The target is a phage capsid protein from Bradyrhizobium.

Target sequence: MDYESAIGSSGLLDELREFDPRVVGTLPLGLATPLSDIDVVCHVLDAVAFAEVIWRRYRACGGFALYQWCSSRRPVVARFEWDGWPFELFGDPKPVDQQEGWLHFEIERRLLALDDGRLRKAVADHRARGMKTEPAFAAALGIAGDPYSALLALGRESDAQLRARLECL

Starting minibinder: RRLVGRRTITVDVPDGIDLDDAIDRVERAVVEASREATRSDPVGLLLARVDGDDDDDDEAAIVSAVDARRGGEITVTLYTYSFR

Folding the sequences together gives this model.
Amino acid sequence: MDYESAIGSSGLLDELREFDPRVVGTLPLGLATPLSDIDVVCHVLDAVAFAEVIWRRYRACGGFALYQWCSSRRPVVARFEWDGWPFELFGDPKPVDQQEGWLHFEIERRLLALDDGRLRKAVADHRARGMKTEPAFAAALGIAGDPYSALLALGRESDAQLRARLECL
Amino acid sequence: RRLVGRRTITVDVPDGIDLDDAIDRVERAVVEASREATRSDPVGLLLARVDGDDDDDDEAAIVSAVDARRGGEITVTLYTYSFR
């Protein structure tokens, strides 16, 4: 069963519709491995309401976990298995357009859409050596410094500027 | 929602561990604790606080704990809440 069918059968996007749910991560990028999760990010101002919707619907699923970090933004995380797929849900009080998980996904998607295959191959090679996705993109593009901040900065560049970087690969 | 439980767990973090791996270990421990809590309690939202320096950021607290600890244990305080 492919991951898009699992999302559909889970009813997750309808259940969480008030929380602006968006699918991110390596699966929609075409960079997934056999260990990849279905990742969904949400805008959550009412952590209890978000957690309760998830609990009521998915608590009987295999691997179910539901927890909240005590960090300043206090994000909520849920995990469960559906249709053979591991799901990870992330609820943060920032609007999704401002969440780093979305912003990293967006720039990665933009770069891959402009790519002729050389970036994709370089990223895959770095990940095969154990790099996380954002460090792998930064390394493939030859960008020094903190990869997570570097990719956020790339997200502010025009497509023409991004193409110029890709031509230098 | 109501506080129904509080406990601590200890996560063993080997010397020289990569920071991303240390974060993964802490999260896996929290996931396991959450699975136990939700299995036995009909309403189980688990709040996880990584104990460390006076930083409010759980990631920064993991960084500080990894840097400071030798033979290394990270302590996580867990609060279990009922939705009722």

All structures and binding effects here are computed rather than measured, so they may be mistaken.

The first mutant is D20M, in the binder's first helix, where Asp20 rests against target Lys132. Predicted binding is essentially unchanged. The methionine leaves the lysine and only grazes target Tyr148, suggesting that neither contact is worth much. The starting sequence remains the working design.

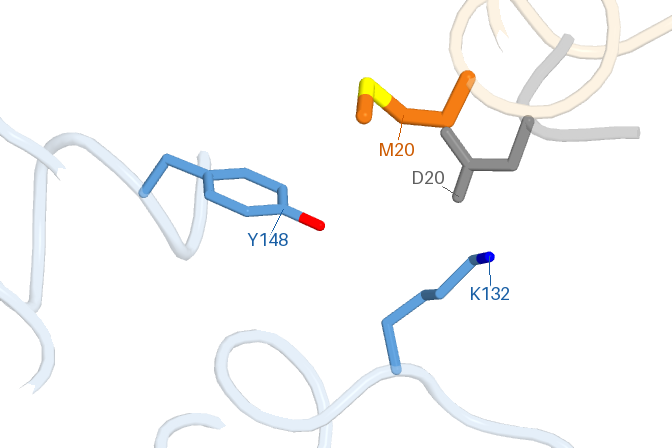
D20M with target Lys132 and Tyr148; close-ups show the old side chain in gray, the new in orange and target residues in blue. Dashes in these pictures mark polar contacts in a single prediction; the text counts only contacts that most of the models share.

Next come R1S, V30G, V43Y and G44M together. Binder Arg1 touches target Val48, and binder Val30 lies on target Tyr67 and Trp69. Binder Val43 meets target Trp55, while its neighbour Gly44 brushes target Trp55 and Leu66. The combination is predicted to be severely damaging. No reliable complex emerges, so blame is hard to assign, though glycine at position 30 could both weaken the helix and uncover the aromatic rings.

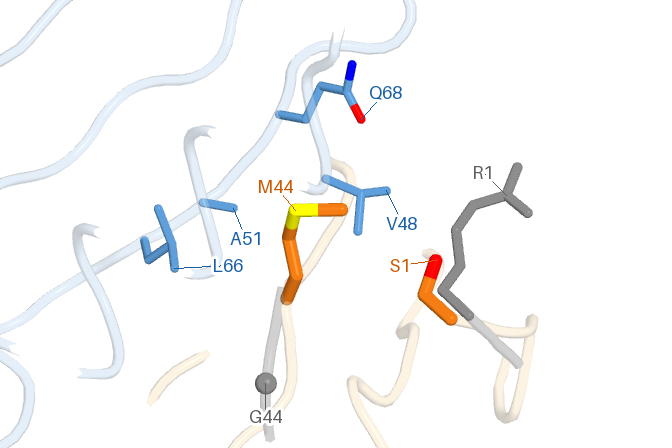
G44M and R1S, with target Val48, Ala51, Leu66 and Gln68.

S34R changes a first-helix serine that sits against target Ala65 and hydrogen-bonds to the backbone of target Leu66. The result is a large predicted loss. The binder can no longer be placed with confidence, probably because a site so close to the target's main chain cannot easily accommodate arginine.

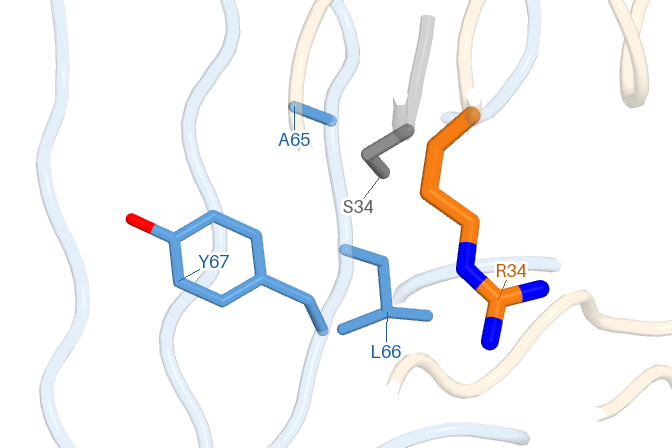
S34R beside target Ala65, Leu66 and Tyr67.

The same serine changes in S34E, P42E, L47Q and V50W. The backbone of binder Pro42 hydrogen-bonds to target Trp55; on the binder's second strand, Leu47 lies against target Gln68 and Cys70, and Val50 skims target Trp69. Predicted binding is sharply reduced. Binder Glu34 keeps the serine's bond, Gln47 bonds to target Gln68 and Trp50 meets target Trp69, but Glu42 finds no stable partner and binder Glu27 lets go of target Tyr67. Crowding at position 34 may shift the helix, though no mutation is isolated.

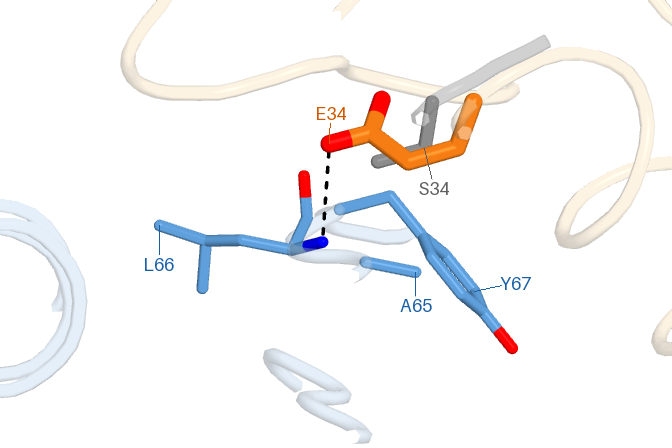
S34E with target Ala65, Leu66 and Tyr67.

Another mutant combines R1T, D24E, S34D and L45V. Besides binder Arg1 and Ser34, it alters the helical Asp24, salt-bridged to target Lys132, and the strand residue Leu45, nestled among target Ala51, Leu66 and Tyr67. The predicted loss is large. The salt bridge disappears, binder Val45 reaches only the tyrosine, and binder Asp34 now presses on that ring as Glu27 loses it. A carboxylate may be awkward in the serine's place, but the thinner packing could matter as much.

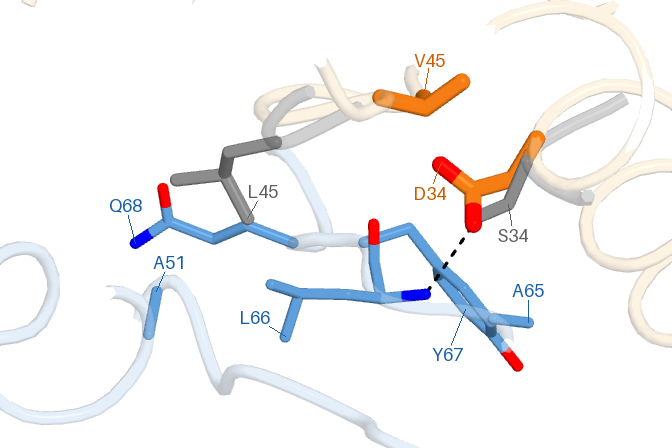
S34D and L45V among target Ala51, Ala65, Leu66, Tyr67 and Gln68.

V31L lengthens a first-helix side chain that contacts target Tyr67 and Arg79. It is predicted to be tolerated, with no real gain, and is not kept. Leucine holds both contacts, although binder Glu27 loses its packing against the tyrosine and its salt bridge to the arginine. Either aliphatic residue seems to serve.

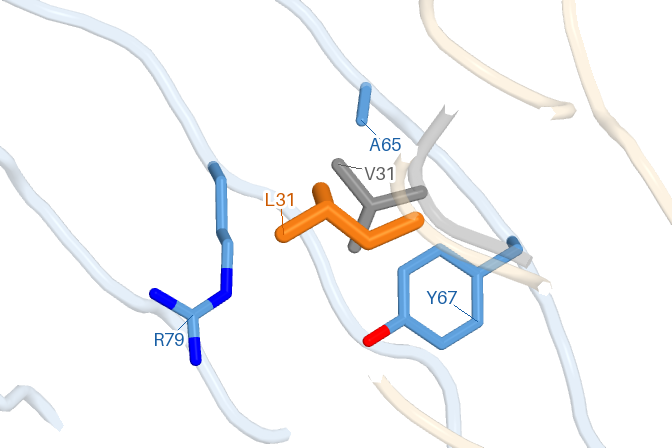
V31L near target Ala65, Tyr67 and Arg79.

A turn along the helix, R35S replaces an arginine that lies over target Gly63 and Ala65 and hydrogen-bonds to the glycine's backbone. Predicted binding is reduced. Serine bonds to the backbone of target Phe64 instead, but is presumably too short to replace the arginine's packing.

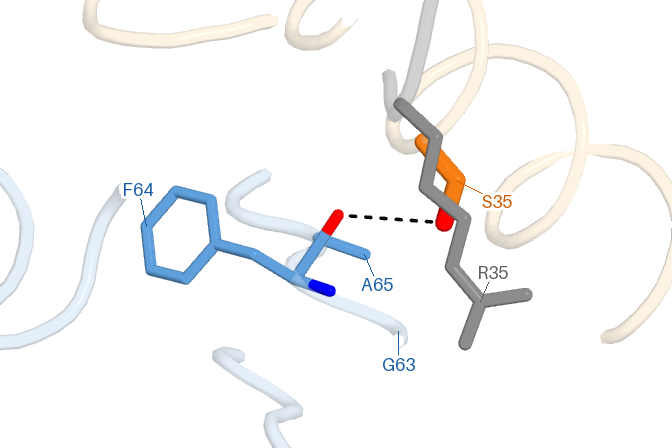
R35S with target Gly63, Phe64 and Ala65.

L46Y falls in the binder's second strand, where Leu46 pairs through its backbone with target Leu66 and Gln68 and leans on target Tyr67. This mutation is predicted to be damaging. The new ring still meets Tyr67, but the backbone bond to Leu66 is gone, as though the extra bulk pries the strands apart.

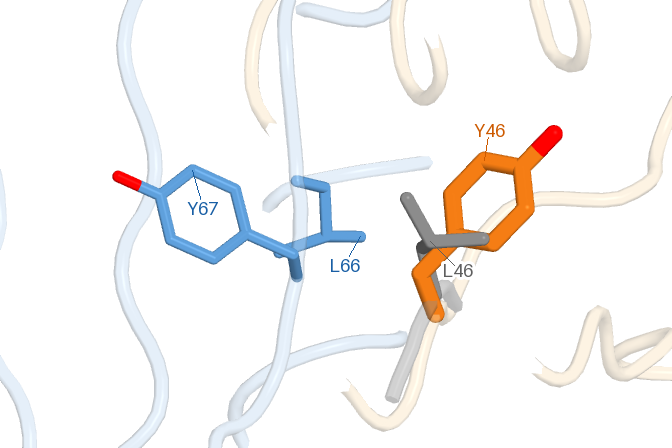
L46Y against target Leu66 and Tyr67.

In a binder loop, D58P removes an aspartate that touches target Ser71 and hydrogen-bonds to the backbone of target Cys70 and Ser71. Predicted binding stays about the same, and the working design keeps its aspartate. Proline settles against target Trp69, Ser71 and Pro75, while the backbone of binder Asp56 bonds to target Arg73, plausibly offsetting the lost bonds.

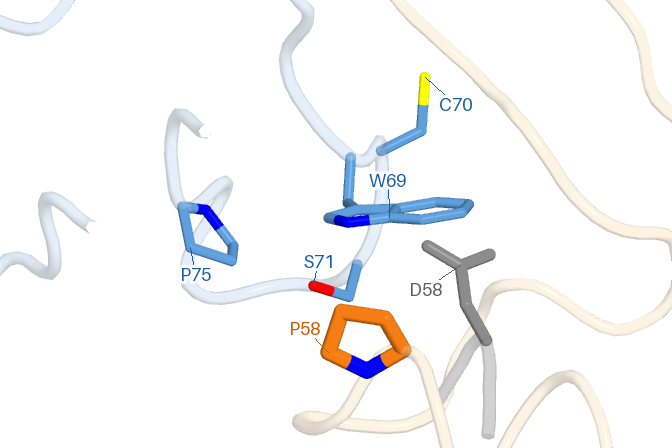
D58P with target Trp69, Cys70, Ser71 and Pro75.

Back on the second strand, A48Y replaces an alanine that pairs with the backbone of target Gln68 and Cys70 and touches target Trp69. A predicted loss follows. Tyrosine preserves all of this, but binder Val30 parts from Trp69, so the larger side chain may disturb how helix and strand share the tryptophan.

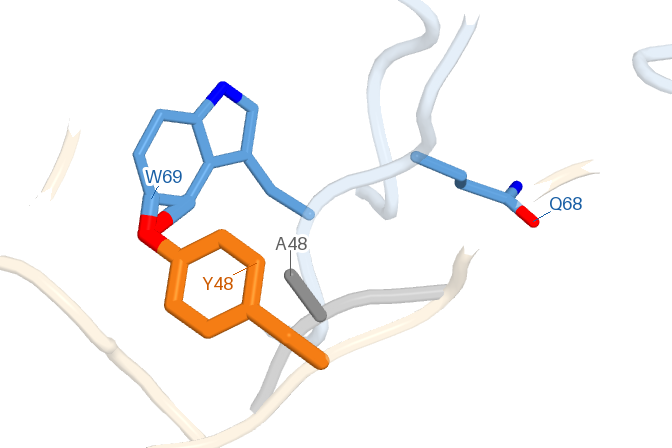
A48Y beside target Gln68 and Trp69.

D57E extends a loop aspartate that only brushes target Ser71. It is predicted to be advantageous, and this mutant becomes the working design. The backbones of binder Glu57 and Asp58 now bond to target Ser72, replacing Asp58's earlier bonds. Binder Glu59 gains a salt bridge to target Arg73, though it also nears the like-charged target Glu100. The benefit seems to come from a rearranged loop more than from the new side chain itself.

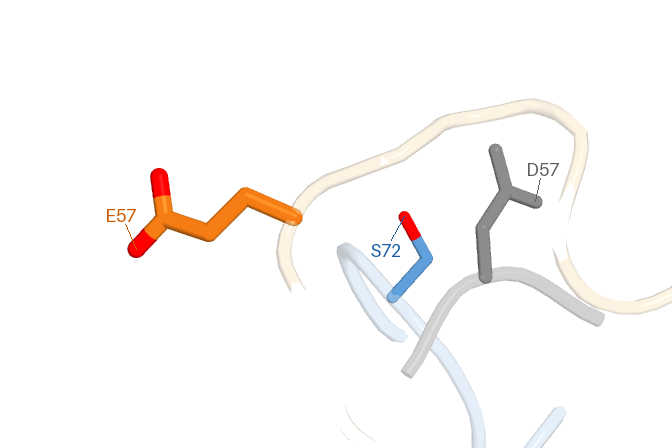
D57E near target Ser72, with the old binder superimposed on the new pose.

L46V shortens the strand leucine that lies on target Tyr67 and pairs with target Leu66 and Gln68. Against the new working design, predicted binding is reduced. Valine keeps those contacts, so they offer no explanation. Farther away, binder Asp58 reverts to its earlier bonds and Glu59 loses target Arg73, perhaps undoing the loop's advantage.

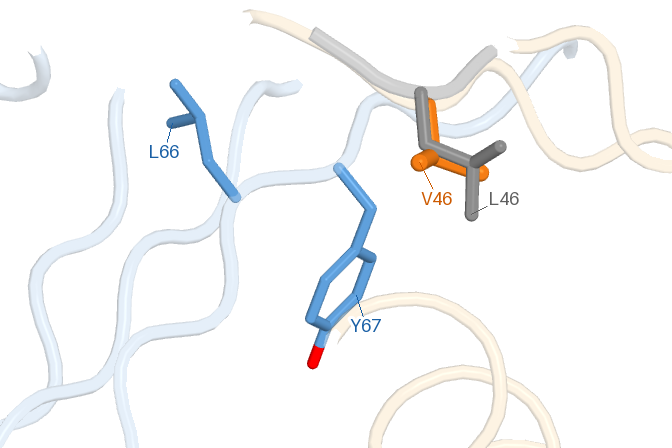
L46V with target Leu66 and Tyr67.

E27Y, L46M, F83W and R84M change that leucine along with the helix and tail. Binder Glu27 hydrogen-bonds to target Tyr67, lies against it and Trp69, and forms a salt bridge with target Arg79. Binder Phe83 covers target Ala51, Glu52 and Trp55, while binder Arg84 has no lasting partner. The set is predicted to be highly damaging. Binder Tyr27 retains only Trp69, Met46 loses the backbone bond to target Leu66, and Met84 takes over Trp55 from Trp83. The lost polar contacts are a plausible cause, though the effects cannot be separated.

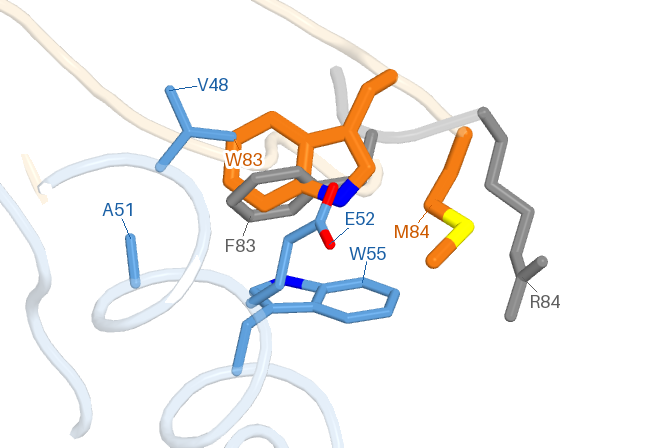
F83W and R84M with target Val48, Ala51, Glu52 and Trp55.

E27W, V30K, R49Y and D58S also arrive together. Binder Glu27 and Val30 both lie on target Tyr67 and Trp69, binder Arg49 touches target Cys70, and the backbone of binder Asp58 bonds to target Ser72. Predicted binding is greatly reduced, and no trustworthy arrangement of the chains is found. Burying a lysine against aromatic rings, next to a bulky new tryptophan, could be responsible.

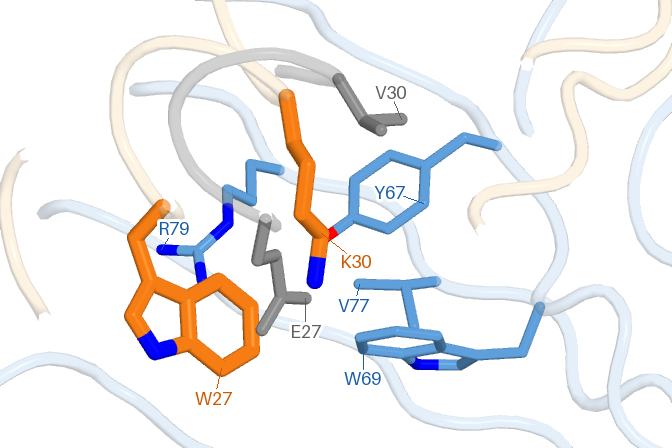
E27W and V30K with target Tyr67, Trp69, Val77 and Arg79.

The next mutant carries R1M, L46V, D58P and A68G. Binder Arg1, Leu46 and Asp58 contact target Val48, Tyr67 and Ser72 respectively; Ala68, in the binder's second helix, makes no persistent contact. Predicted binding is improved, and all four mutations join D57E in the working design. Binder Met1 and Pro58 rest on target Val48 and Ser72, Val46 keeps the strand pairing without the tyrosine contact, and Gly68 stays out of the interface. Binder Asp20 also picks up packing with target Tyr148. Alone, L46V is a predicted loss and D58P, on the starting sequence, is neutral, so the gain may lie in the other mutations or in the combination.

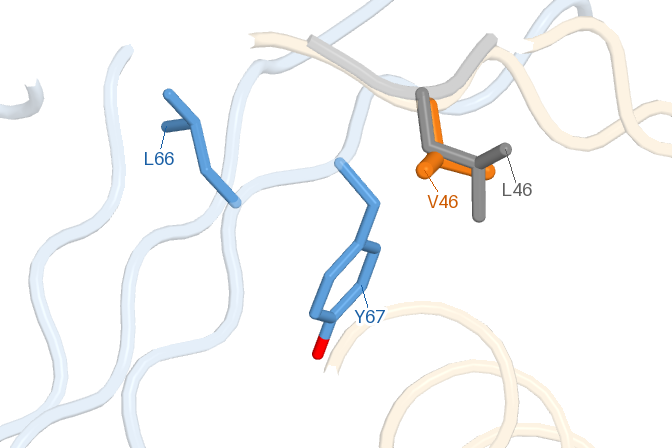
L46V in the combined mutant, with target Leu66 and Tyr67.

R7S, in the binder's first strand, replaces an arginine with no stable hold on the target. It brings a large predicted loss. Serine makes no lasting contact either, yet binder Glu27 loses target Tyr67 and Arg79, while binder Glu57 gains a salt bridge to target Arg73. Local contacts do not explain this; an indirect effect on the binder's fold is possible.

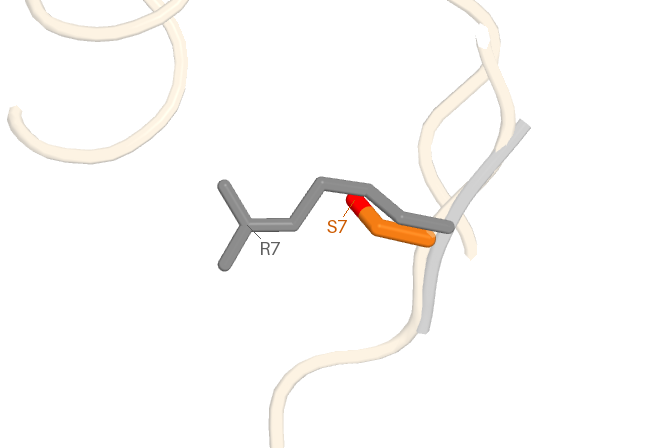
R7S, with no target residue near enough to draw.

The best design therefore carries R1M, L46V, D57E, D58P and A68G. Its predicted binding is much improved over the start, and its interface is modelled with confidence.

Final sequence: MRLVGRRTITVDVPDGIDLDDAIDRVERAVVEASREATRSDPVGLVLARVDGDDDDEPEAAIVSAVDGRRGGEITVTLYTYSFR

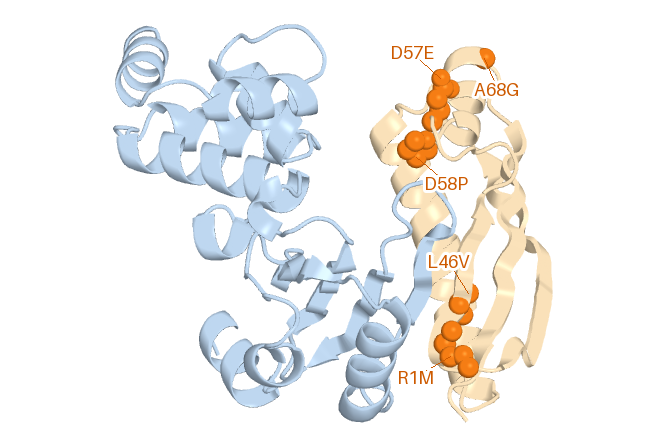
The final complex, with the target in pale blue, the binder in pale orange and the mutated side chains as orange spheres.

The predictions favor a binder that pairs a strand with target Leu66 through Cys70 and lays a helix over target Tyr67 and Trp69. Binder positions 46 and 48 supply the backbone pairing and do poorly with tyrosine: alanine suits 48, and leucine suits 46, with valine acceptable only in some contexts. Binder Leu45, Leu47 and Phe83 provide hydrophobic packing, although none is tested alone.

On the binder's helix, the predictions favor a small serine at 34, valine or leucine at 31 and a long arginine at 35. Val30 against the aromatic rings, Glu27 facing target Tyr67 and Arg79, and Asp24 facing target Lys132 also look worth keeping, on the weaker evidence of combined mutations. There is more freedom at binder position 20 and in the loop, where Glu57 is favored and Pro58 tolerated. The changes to avoid are bulky or charged residues at 34, aromatic rings at the strand-pairing positions, and casual removal of residues such as binder Arg7, which can matter to predicted binding without touching the target.